# Side-chain chemistry at a nanobody interface with a winged helix-turn-helix regulator

A protein surface that mixes exposed hydrophobic side chains with acidic and basic ones poses a double problem: a binder must cover the nonpolar patches while finding partners for the polar groups it takes out of water. The site examined here, spanning a helix, strands and a loop of a winged helix-turn-helix transcriptional regulator from Elizabethkingia, was such a surface. All structures and binding effects described below were predicted computationally, and none is an experimental finding.

Target sequence, possibly one domain of the protein: MRTTSIIANKAINKESIYDRIIKGLTKIKKGSFRDIAEASGLSEQQVWKRLSELERMGMIEYTDEIRICKISGRSVGVWRLL

Starting binder, a 117-residue nanobody: QVQLQESGGGLVQAGGSLRLSCAASGSDVSGIPVGWYRQAPGKQRELVAVIQRQSTDYADSVKGRFTISRDNAKNTVYLQMDSLRPEDTAVYYCNAGLNIFDEPQYWGQGTQVTVSS

Co-folded model of the target and the binder:
């Protein structure tokens, strides 16, 4: 079996998702994970965990802005490109 | 790692005011979201106010009546509740942490607010 192929596919998939997130944020300038998902053509699940990864990589940052999401009733932060 | 202690709850007549405090210990919470939730009997827990640094937001049901603020020197977040109504009766909980990631969430024990008509 192609264990290397499975690992390579996972890495490629993550890089593609990162690129789409960055392009989405470039369009909207800033947004919550939901705004980013919409702008990137991704599901919220695809975006959610990638944002902390991109932040650790120095590509995006949390802003000072916090909101209550009208859909979930929970707090959501706002992100922007660095 | 973070411990939260609520205080300031009590019995108050409709139209009255209360100020809740959420004192944090163990770690500084000045840079992370802190929110006030409330839960009335038989209802789901509801986020009513949130603050991160200088940004605030409120549920529509409390806008104009509740004010969230912080004192970073005391590592404490406040909820000033004015023009209280019987429907504000609930246990109020302080929460620290961002809900949309798998980051740690910290909850206080709750403080009862009862608004009589």

Residues were numbered sequentially along each chain, not by an antibody scheme. In the starting model, the binder's CDR2 lay along target residues Asp64 to Ile68, its framework residue Leu47 rested on the target's Ile68, Arg74 and Ser75, and its CDR3 reached the target's Trp48, Lys49, Leu51 and Trp79. Each step made one substitution in the template, meaning the best design up to that point, and was judged against it.

Step 1. The Arg53→Ile variant was assessed, and the predicted effect was strongly detrimental. In the template, this CDR2 arginine lay against the target's Asp64 and formed a salt bridge with it. The variant could not be placed reliably on the target, probably because a short hydrocarbon side chain offers a carboxylate neither charge nor hydrogen bonds. Arg53 was retained.

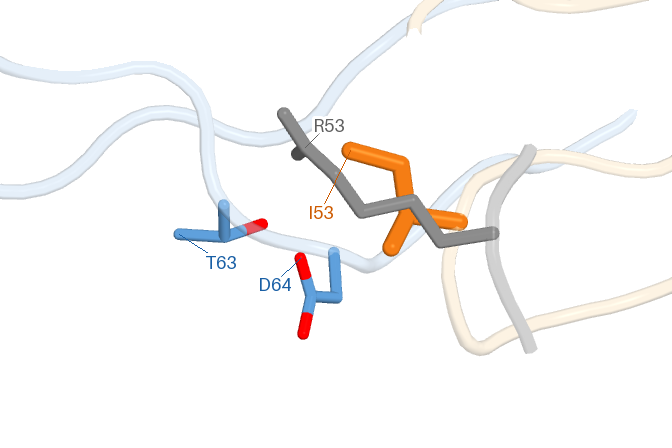
Arg53→Ile laid onto the template's pose near Thr63 and Asp64, with the old side chain in gray, the new one in orange and target residues in blue. Dashes in these pictures mark polar contacts in a single prediction; the description keeps to bonds found in a majority of the models.

Step 2. The binder carrying Val50→Thr was predicted to bind far more weakly than the template. Val50, in CDR2, had touched the target's Ile66 and Ile68, whereas the variant had no dependable binding geometry. Threonine is close to valine in shape, so the likely cost was a hydroxyl group set against two nonpolar side chains.

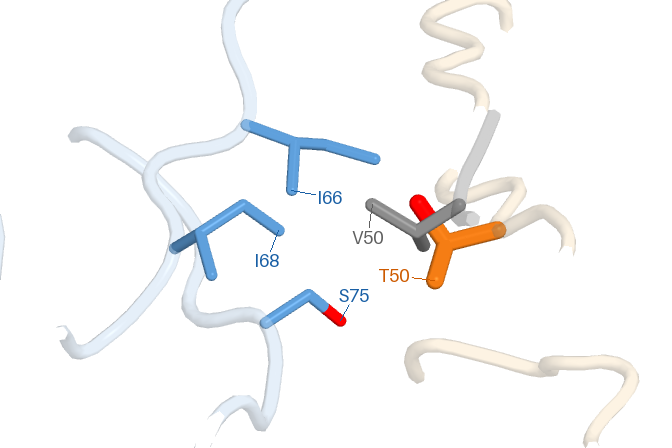
Val50→Thr beside the target's Ile66, Ile68 and Ser75.

Step 3. In the Leu98→Gly variant, modelled recognition of the target was poorer than in the template. This CDR3 leucine only grazed the target's Tyr62, yet without it the binder's position became uncertain. So slight a contact hardly explained the loss, and glycine may instead have made the loop too flexible.

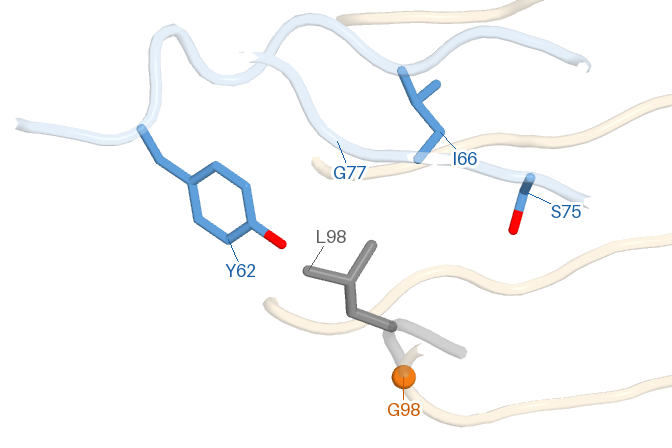
Leu98→Gly with the target's Tyr62, Ile66, Ser75 and Gly77.

Step 4. With Asp57→Met, the computed complex seemed much more loosely bound. Asp57, in CDR2, had rested against the target's Arg67 and Ile68 and formed a hydrogen bond to the Ile68 backbone. No reliable arrangement emerged for methionine, which presumably could replace neither that bond nor the negative charge beside Arg67.

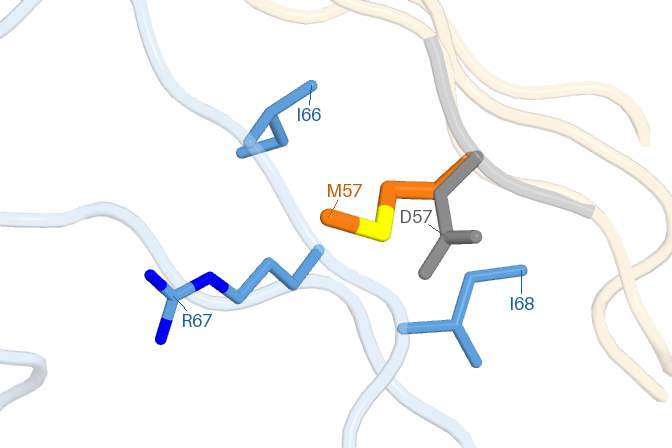
Asp57→Met overlaid on the template's pose near the target's Ile66, Arg67 and Ile68.

Step 5. With Ser55→Thr, the predicted hold of the binder on the target loosened sharply. The CDR2 serine had touched the target's Glu65 and made a hydrogen bond to the backbone of Ile66. Threonine retains a hydroxyl, but the variant had no well-defined pose, suggesting that the added methyl group crowded the site or turned the hydroxyl away.

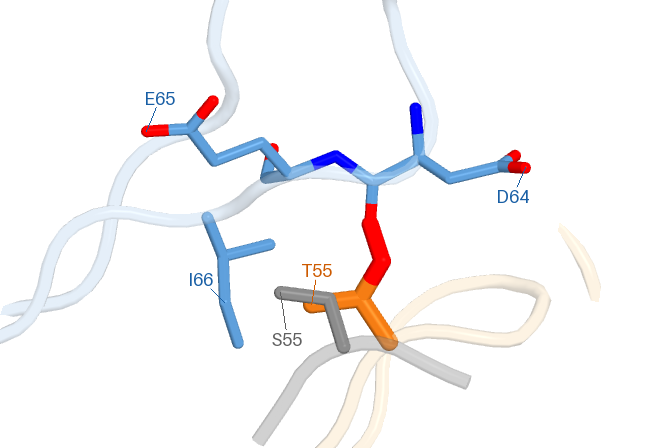
Ser55→Thr beside the target's Asp64, Glu65 and Ile66.

Step 6. Assessment of Phe101→Val predicted a severely detrimental effect. The CDR3 phenylalanine had covered the target's Trp48, Leu51 and Trp79, and its replacement left the placement of the binder unresolved. Valine, although hydrophobic, was probably too small to span this largely aromatic patch.

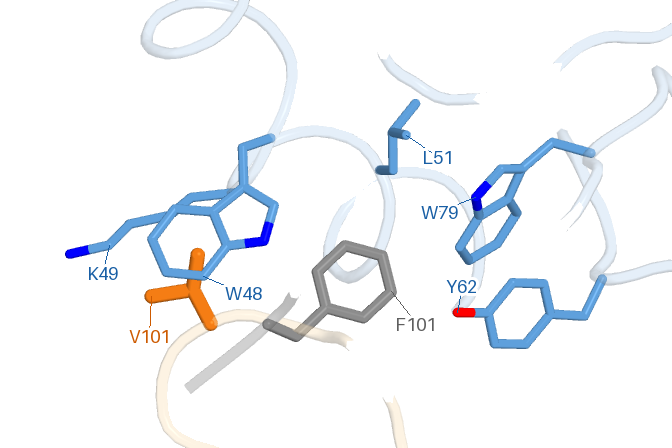
Phe101→Val placed on the template's pose among the target's Trp48, Leu51 and Trp79.

Step 7. The Gln52→His binder was expected to bind more strongly than the template. Glutamine at this CDR2 position had touched only the target's Ile66, while histidine touched both Ile66 and Asp64. Elsewhere, the binder's Leu98 gained contact with the target's Ser75, and Pro33 in CDR1 lost contact with Ile66. A flat, polar ring plausibly suited a position between a hydrocarbon and a carboxylate. This variant became the template.

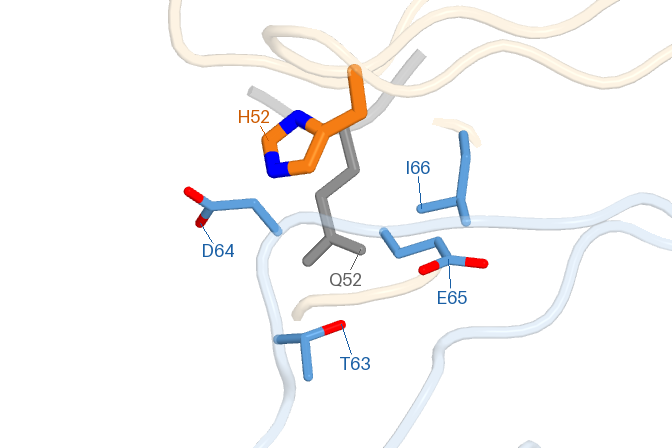
Gln52→His beside the target's Thr63, Asp64, Glu65 and Ile66.

Step 8. In the Asp57→Trp variant, predicted recognition was far poorer than in the template. The aspartate had still touched the target's Arg67 and bonded to the Ile68 backbone, whereas the variant found no convincing position. As with methionine, loss of the carboxylate was the likely cause, perhaps compounded by the bulk of the indole.

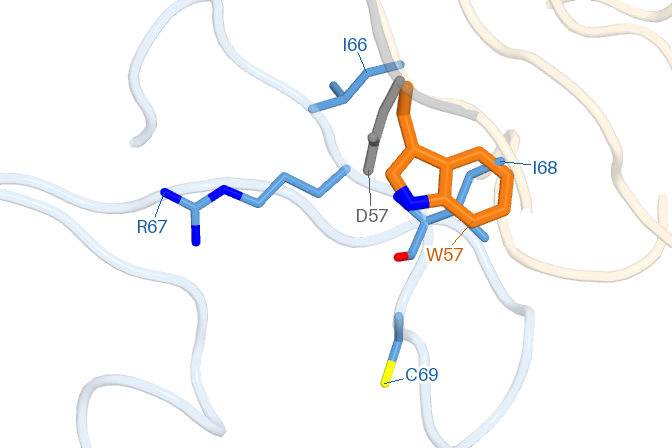
Asp57→Trp overlaid on the template's pose near the target's Arg67, Ile68 and Cys69.

Step 9. With Val50→Leu, the modelled complex seemed about as tightly bound as before. Leucine kept valine's contacts with the target's Ile66 and Ile68 and also reached Arg67 and Ser75. The position evidently had room for a larger nonpolar group, but the extra contacts brought no clear advantage, and the template kept Val50.

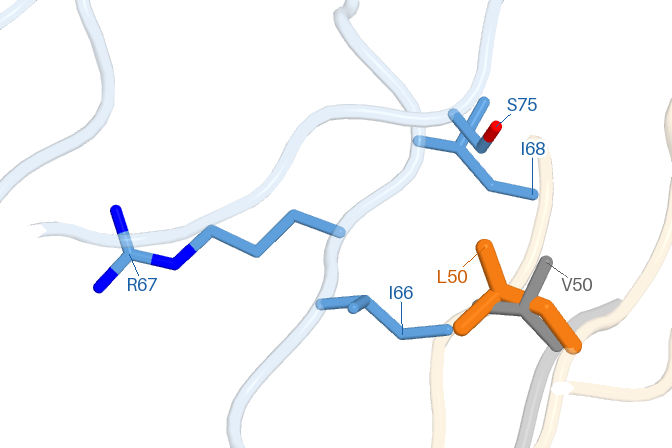
Val50→Leu with the target's Ile66, Arg67, Ile68 and Ser75.

Step 10. With Ser55→Thr, now in the His52 template, the computed hold on the target again loosened greatly. Serine's contact with the target's Glu65 and its bond to the Ile66 backbone once more gave way to an uncertain pose. The repetition supported the inference that this position had little room for a branched side chain.

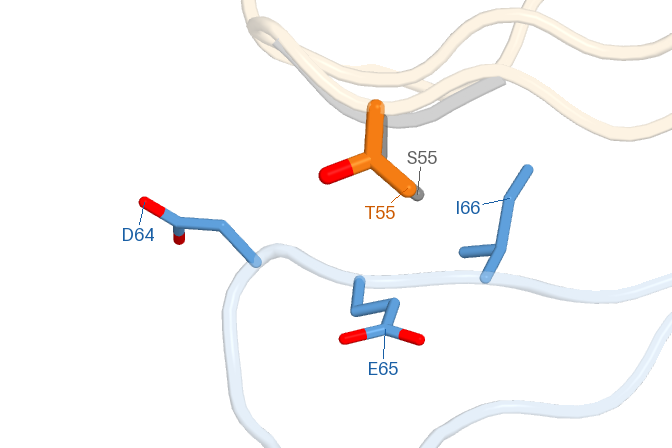
Ser55→Thr laid onto the template's pose near the target's Asp64, Glu65 and Ile66.

Step 11. The Asp57→Leu variant was evaluated, and the prediction was strongly unfavorable. Leucine resembles aspartate in outline, but its side chain cannot bond to the target's Ile68 backbone or complement Arg67, and no trustworthy complex was obtained. This pointed to lost polarity, more than added size, as the difficulty.

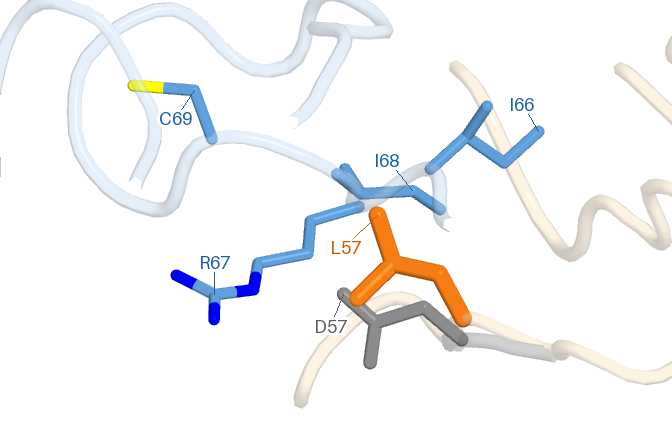
Asp57→Leu placed on the template's pose beside the target's Arg67, Ile68 and Cys69.

Step 12. The binder with Val50→Glu was predicted to bind much more weakly than the template. Valine's contacts with the target's Ile66 and Ile68 were replaced by no reliable geometry. Burying a carboxylate against isoleucines is costly, and the results for threonine, leucine and glutamate together implied a need for a nonpolar residue.

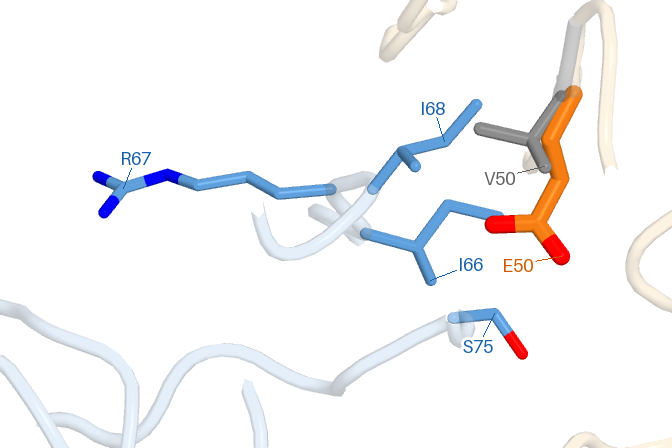
Val50→Glu overlaid on the template's pose near the target's Ile66, Arg67, Ile68 and Ser75.

Step 13. In the His52→Lys variant, computed recognition fell far below that of the template. Histidine had lain against the target's Asp64 and Ile66, and the lysine variant could not be positioned with confidence. A positive charge near Asp64 was therefore not sufficient, and the compact ring probably fitted where a long, flexible cation did not.

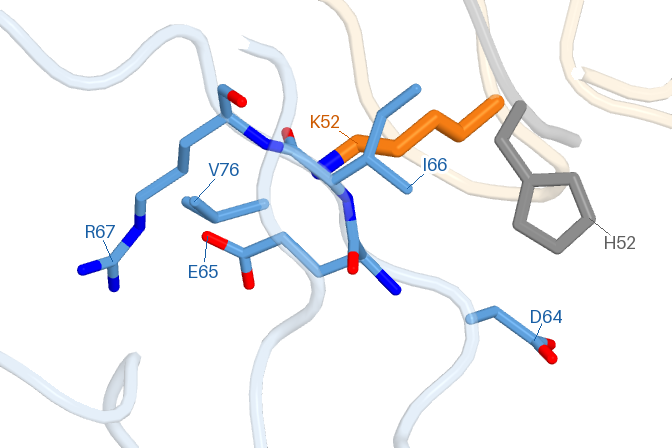
His52→Lys laid onto the template's pose near the target's Asp64, Glu65 and Ile66.

Step 14. With Leu98→Lys, the predicted complex seemed more tightly bound. Leucine had touched the target's Ser75 and bonded to it through its own backbone. Lysine instead formed a salt bridge with Glu55 on the target's helix and lay against Tyr62. The binder also shifted: its Pro33 and His52 met Tyr62, Pro33 regained Ile66, and Phe101 left Tyr62. The new ion pair was a plausible source of the gain, although the repositioning may have contributed. Lys98 was carried forward.

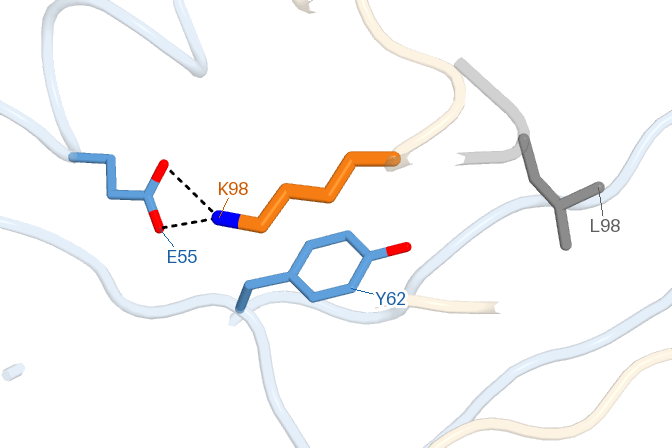
Leu98→Lys beside the target's Glu55 and Tyr62, with the previous binder laid onto the new pose.

Step 15. With Glu103→Thr, the modelled hold on the target was essentially unchanged. The CDR3 glutamate had sat close to the like-charged Glu55 of the target, while threonine made no persistent contact. Removing the apparent repulsion gave no clear benefit, perhaps because solvent already screened it, and Glu103 remained.

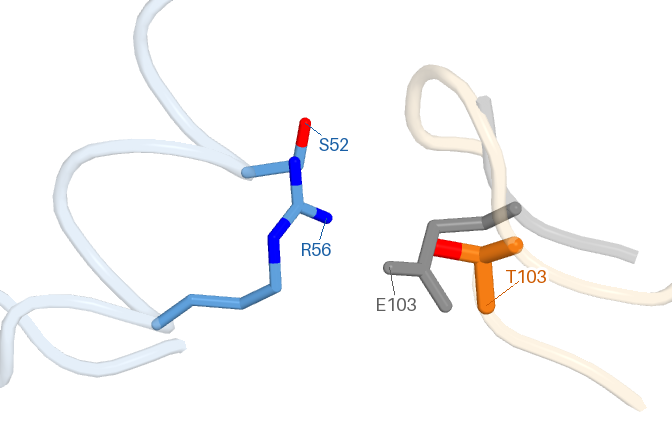
Glu103→Thr near the target's Ser52 and Arg56.

Step 16. The Tyr58→Ile substitution was predicted to be inconsequential. Both residues at this CDR2 position merely brushed the target's Ile68, as would be expected at the rim of an interface. The binder's Asn99 gained contact and a hydrogen bond with the target's Arg74, while Val50 lost contact with Ile68, to no evident net effect. The template kept Tyr58.

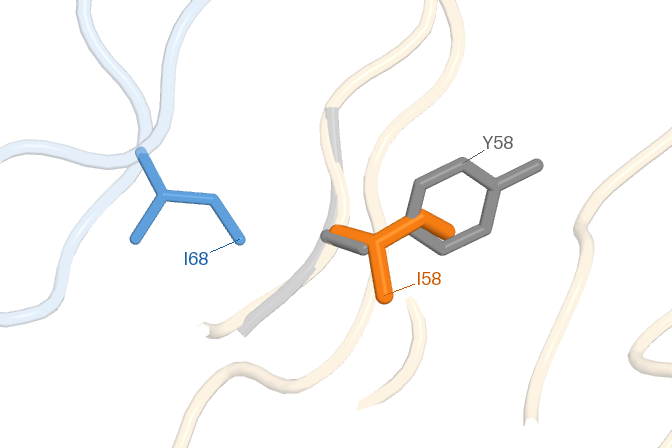
Tyr58→Ile beside the target's Ile68.

Step 17. The Asp57→Phe binder was expected to bind far more weakly than the template. Phenylalanine rested on the target's Ile66 and Ile68 but gave up aspartate's contact with Arg67 and its bond to the Ile68 backbone. The binder's Ser55 and Asn99 gained hydrogen bonds involving Asp64 and Tyr62, respectively, but Pro33 lost Ile66, and Leu47 lost Arg74 and Ser75. As the other replacements had suggested, hydrophobic contact apparently could not compensate for the carboxylate.

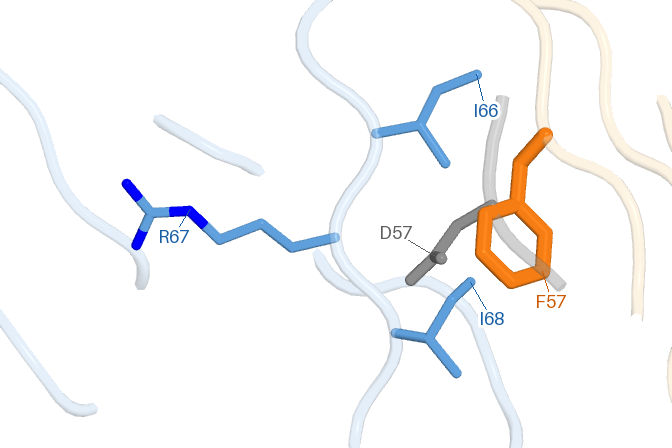
Asp57→Phe with the target's Ile66, Arg67 and Ile68.

Step 18. In the Ile100→Val variant, predicted recognition improved over the template. Isoleucine at this CDR3 position had touched the target's Trp48, Ser52 and Trp79, whereas valine touched Leu51 and Trp79. The smaller side chain may have settled more easily into the hydrophobic patch, although the contacts alone did not establish why it was preferred. Val100 entered the template.

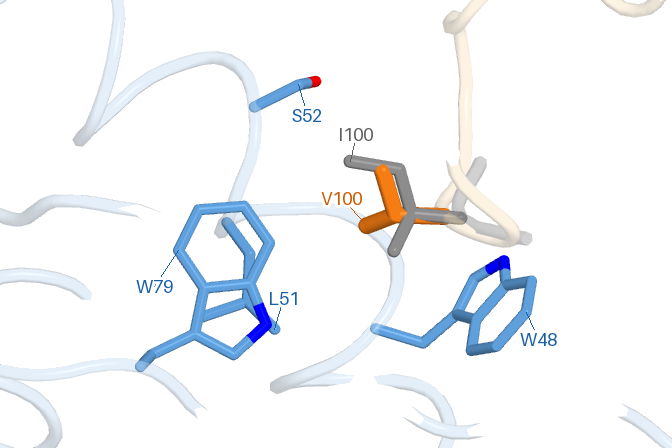
Ile100→Val among the target's Trp48, Leu51, Ser52 and Trp79.

Step 19. With Lys98→Arg, the computed complex seemed more tightly bound. Arginine kept both the salt bridge to the target's Glu55 and the contact with Tyr62, so no new partner accounted for the gain. Its planar guanidinium group may have paired better with the carboxylate or lain more favorably against the ring. The substitution was retained.

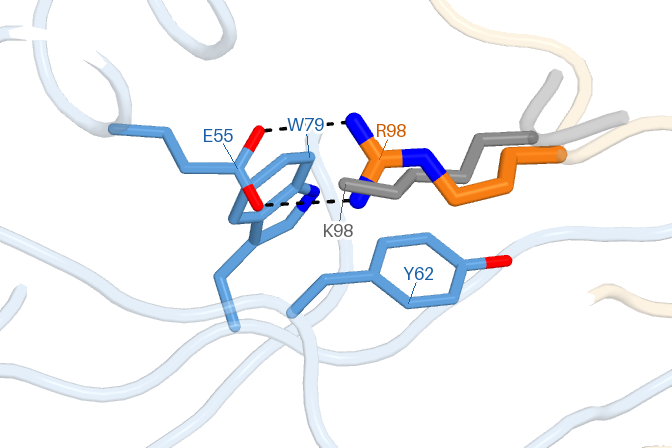
Lys98→Arg with the target's Glu55, Tyr62 and Trp79.

The best design overall combined Gln52→His + Leu98→Arg + Ile100→Val. It was predicted to bind far better than the starting nanobody, and its interface was modelled with confidence.

Final sequence: QVQLQESGGGLVQAGGSLRLSCAASGSDVSGIPVGWYRQAPGKQRELVAVIHRQSTDYADSVKGRFTISRDNAKNTVYLQMDSLRPEDTAVYYCNAGRNVFDEPQYWGQGTQVTVSS

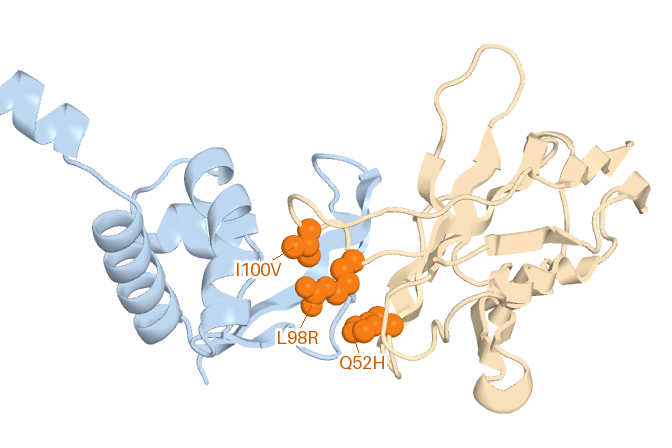
The whole final complex, with the target in pale blue, the binder in pale orange and the side chains that differ from the start as orange spheres.

Taken together, the predictions favored a CDR2 closely matched to the target's loop and strand. Arg53 supplied a positive charge for the target's Asp64, while the small Ser55 and the acidic Asp57 bonded to the backbone at Ile66 and Ile68. Position 50 needed a nonpolar side chain against Ile66, with valine and leucine about equal. Position 52 was best served by histidine, which in the final model touched the target's Tyr62, Asp64 and Ile66 and bonded to the Thr63 backbone. The binder's Pro33 and Leu47 added nonpolar contact but were not varied.

In CDR3, the predictions favored a long cation at position 98, preferably arginine, to engage the target's Glu55 and Tyr62. They also favored a compact hydrophobic valine at 100, finally against Tyr62 and Trp79, and the large phenylalanine at 101, finally against Trp48 and Lys49. The single substitutions tried at 58 and 103 mattered little. The changes to avoid, by these predictions, were polar residues at 50, lysine at 52, loss of the charge at 53, branching at 55, hydrophobic residues at 57, glycine at 98 and a small side chain at 101.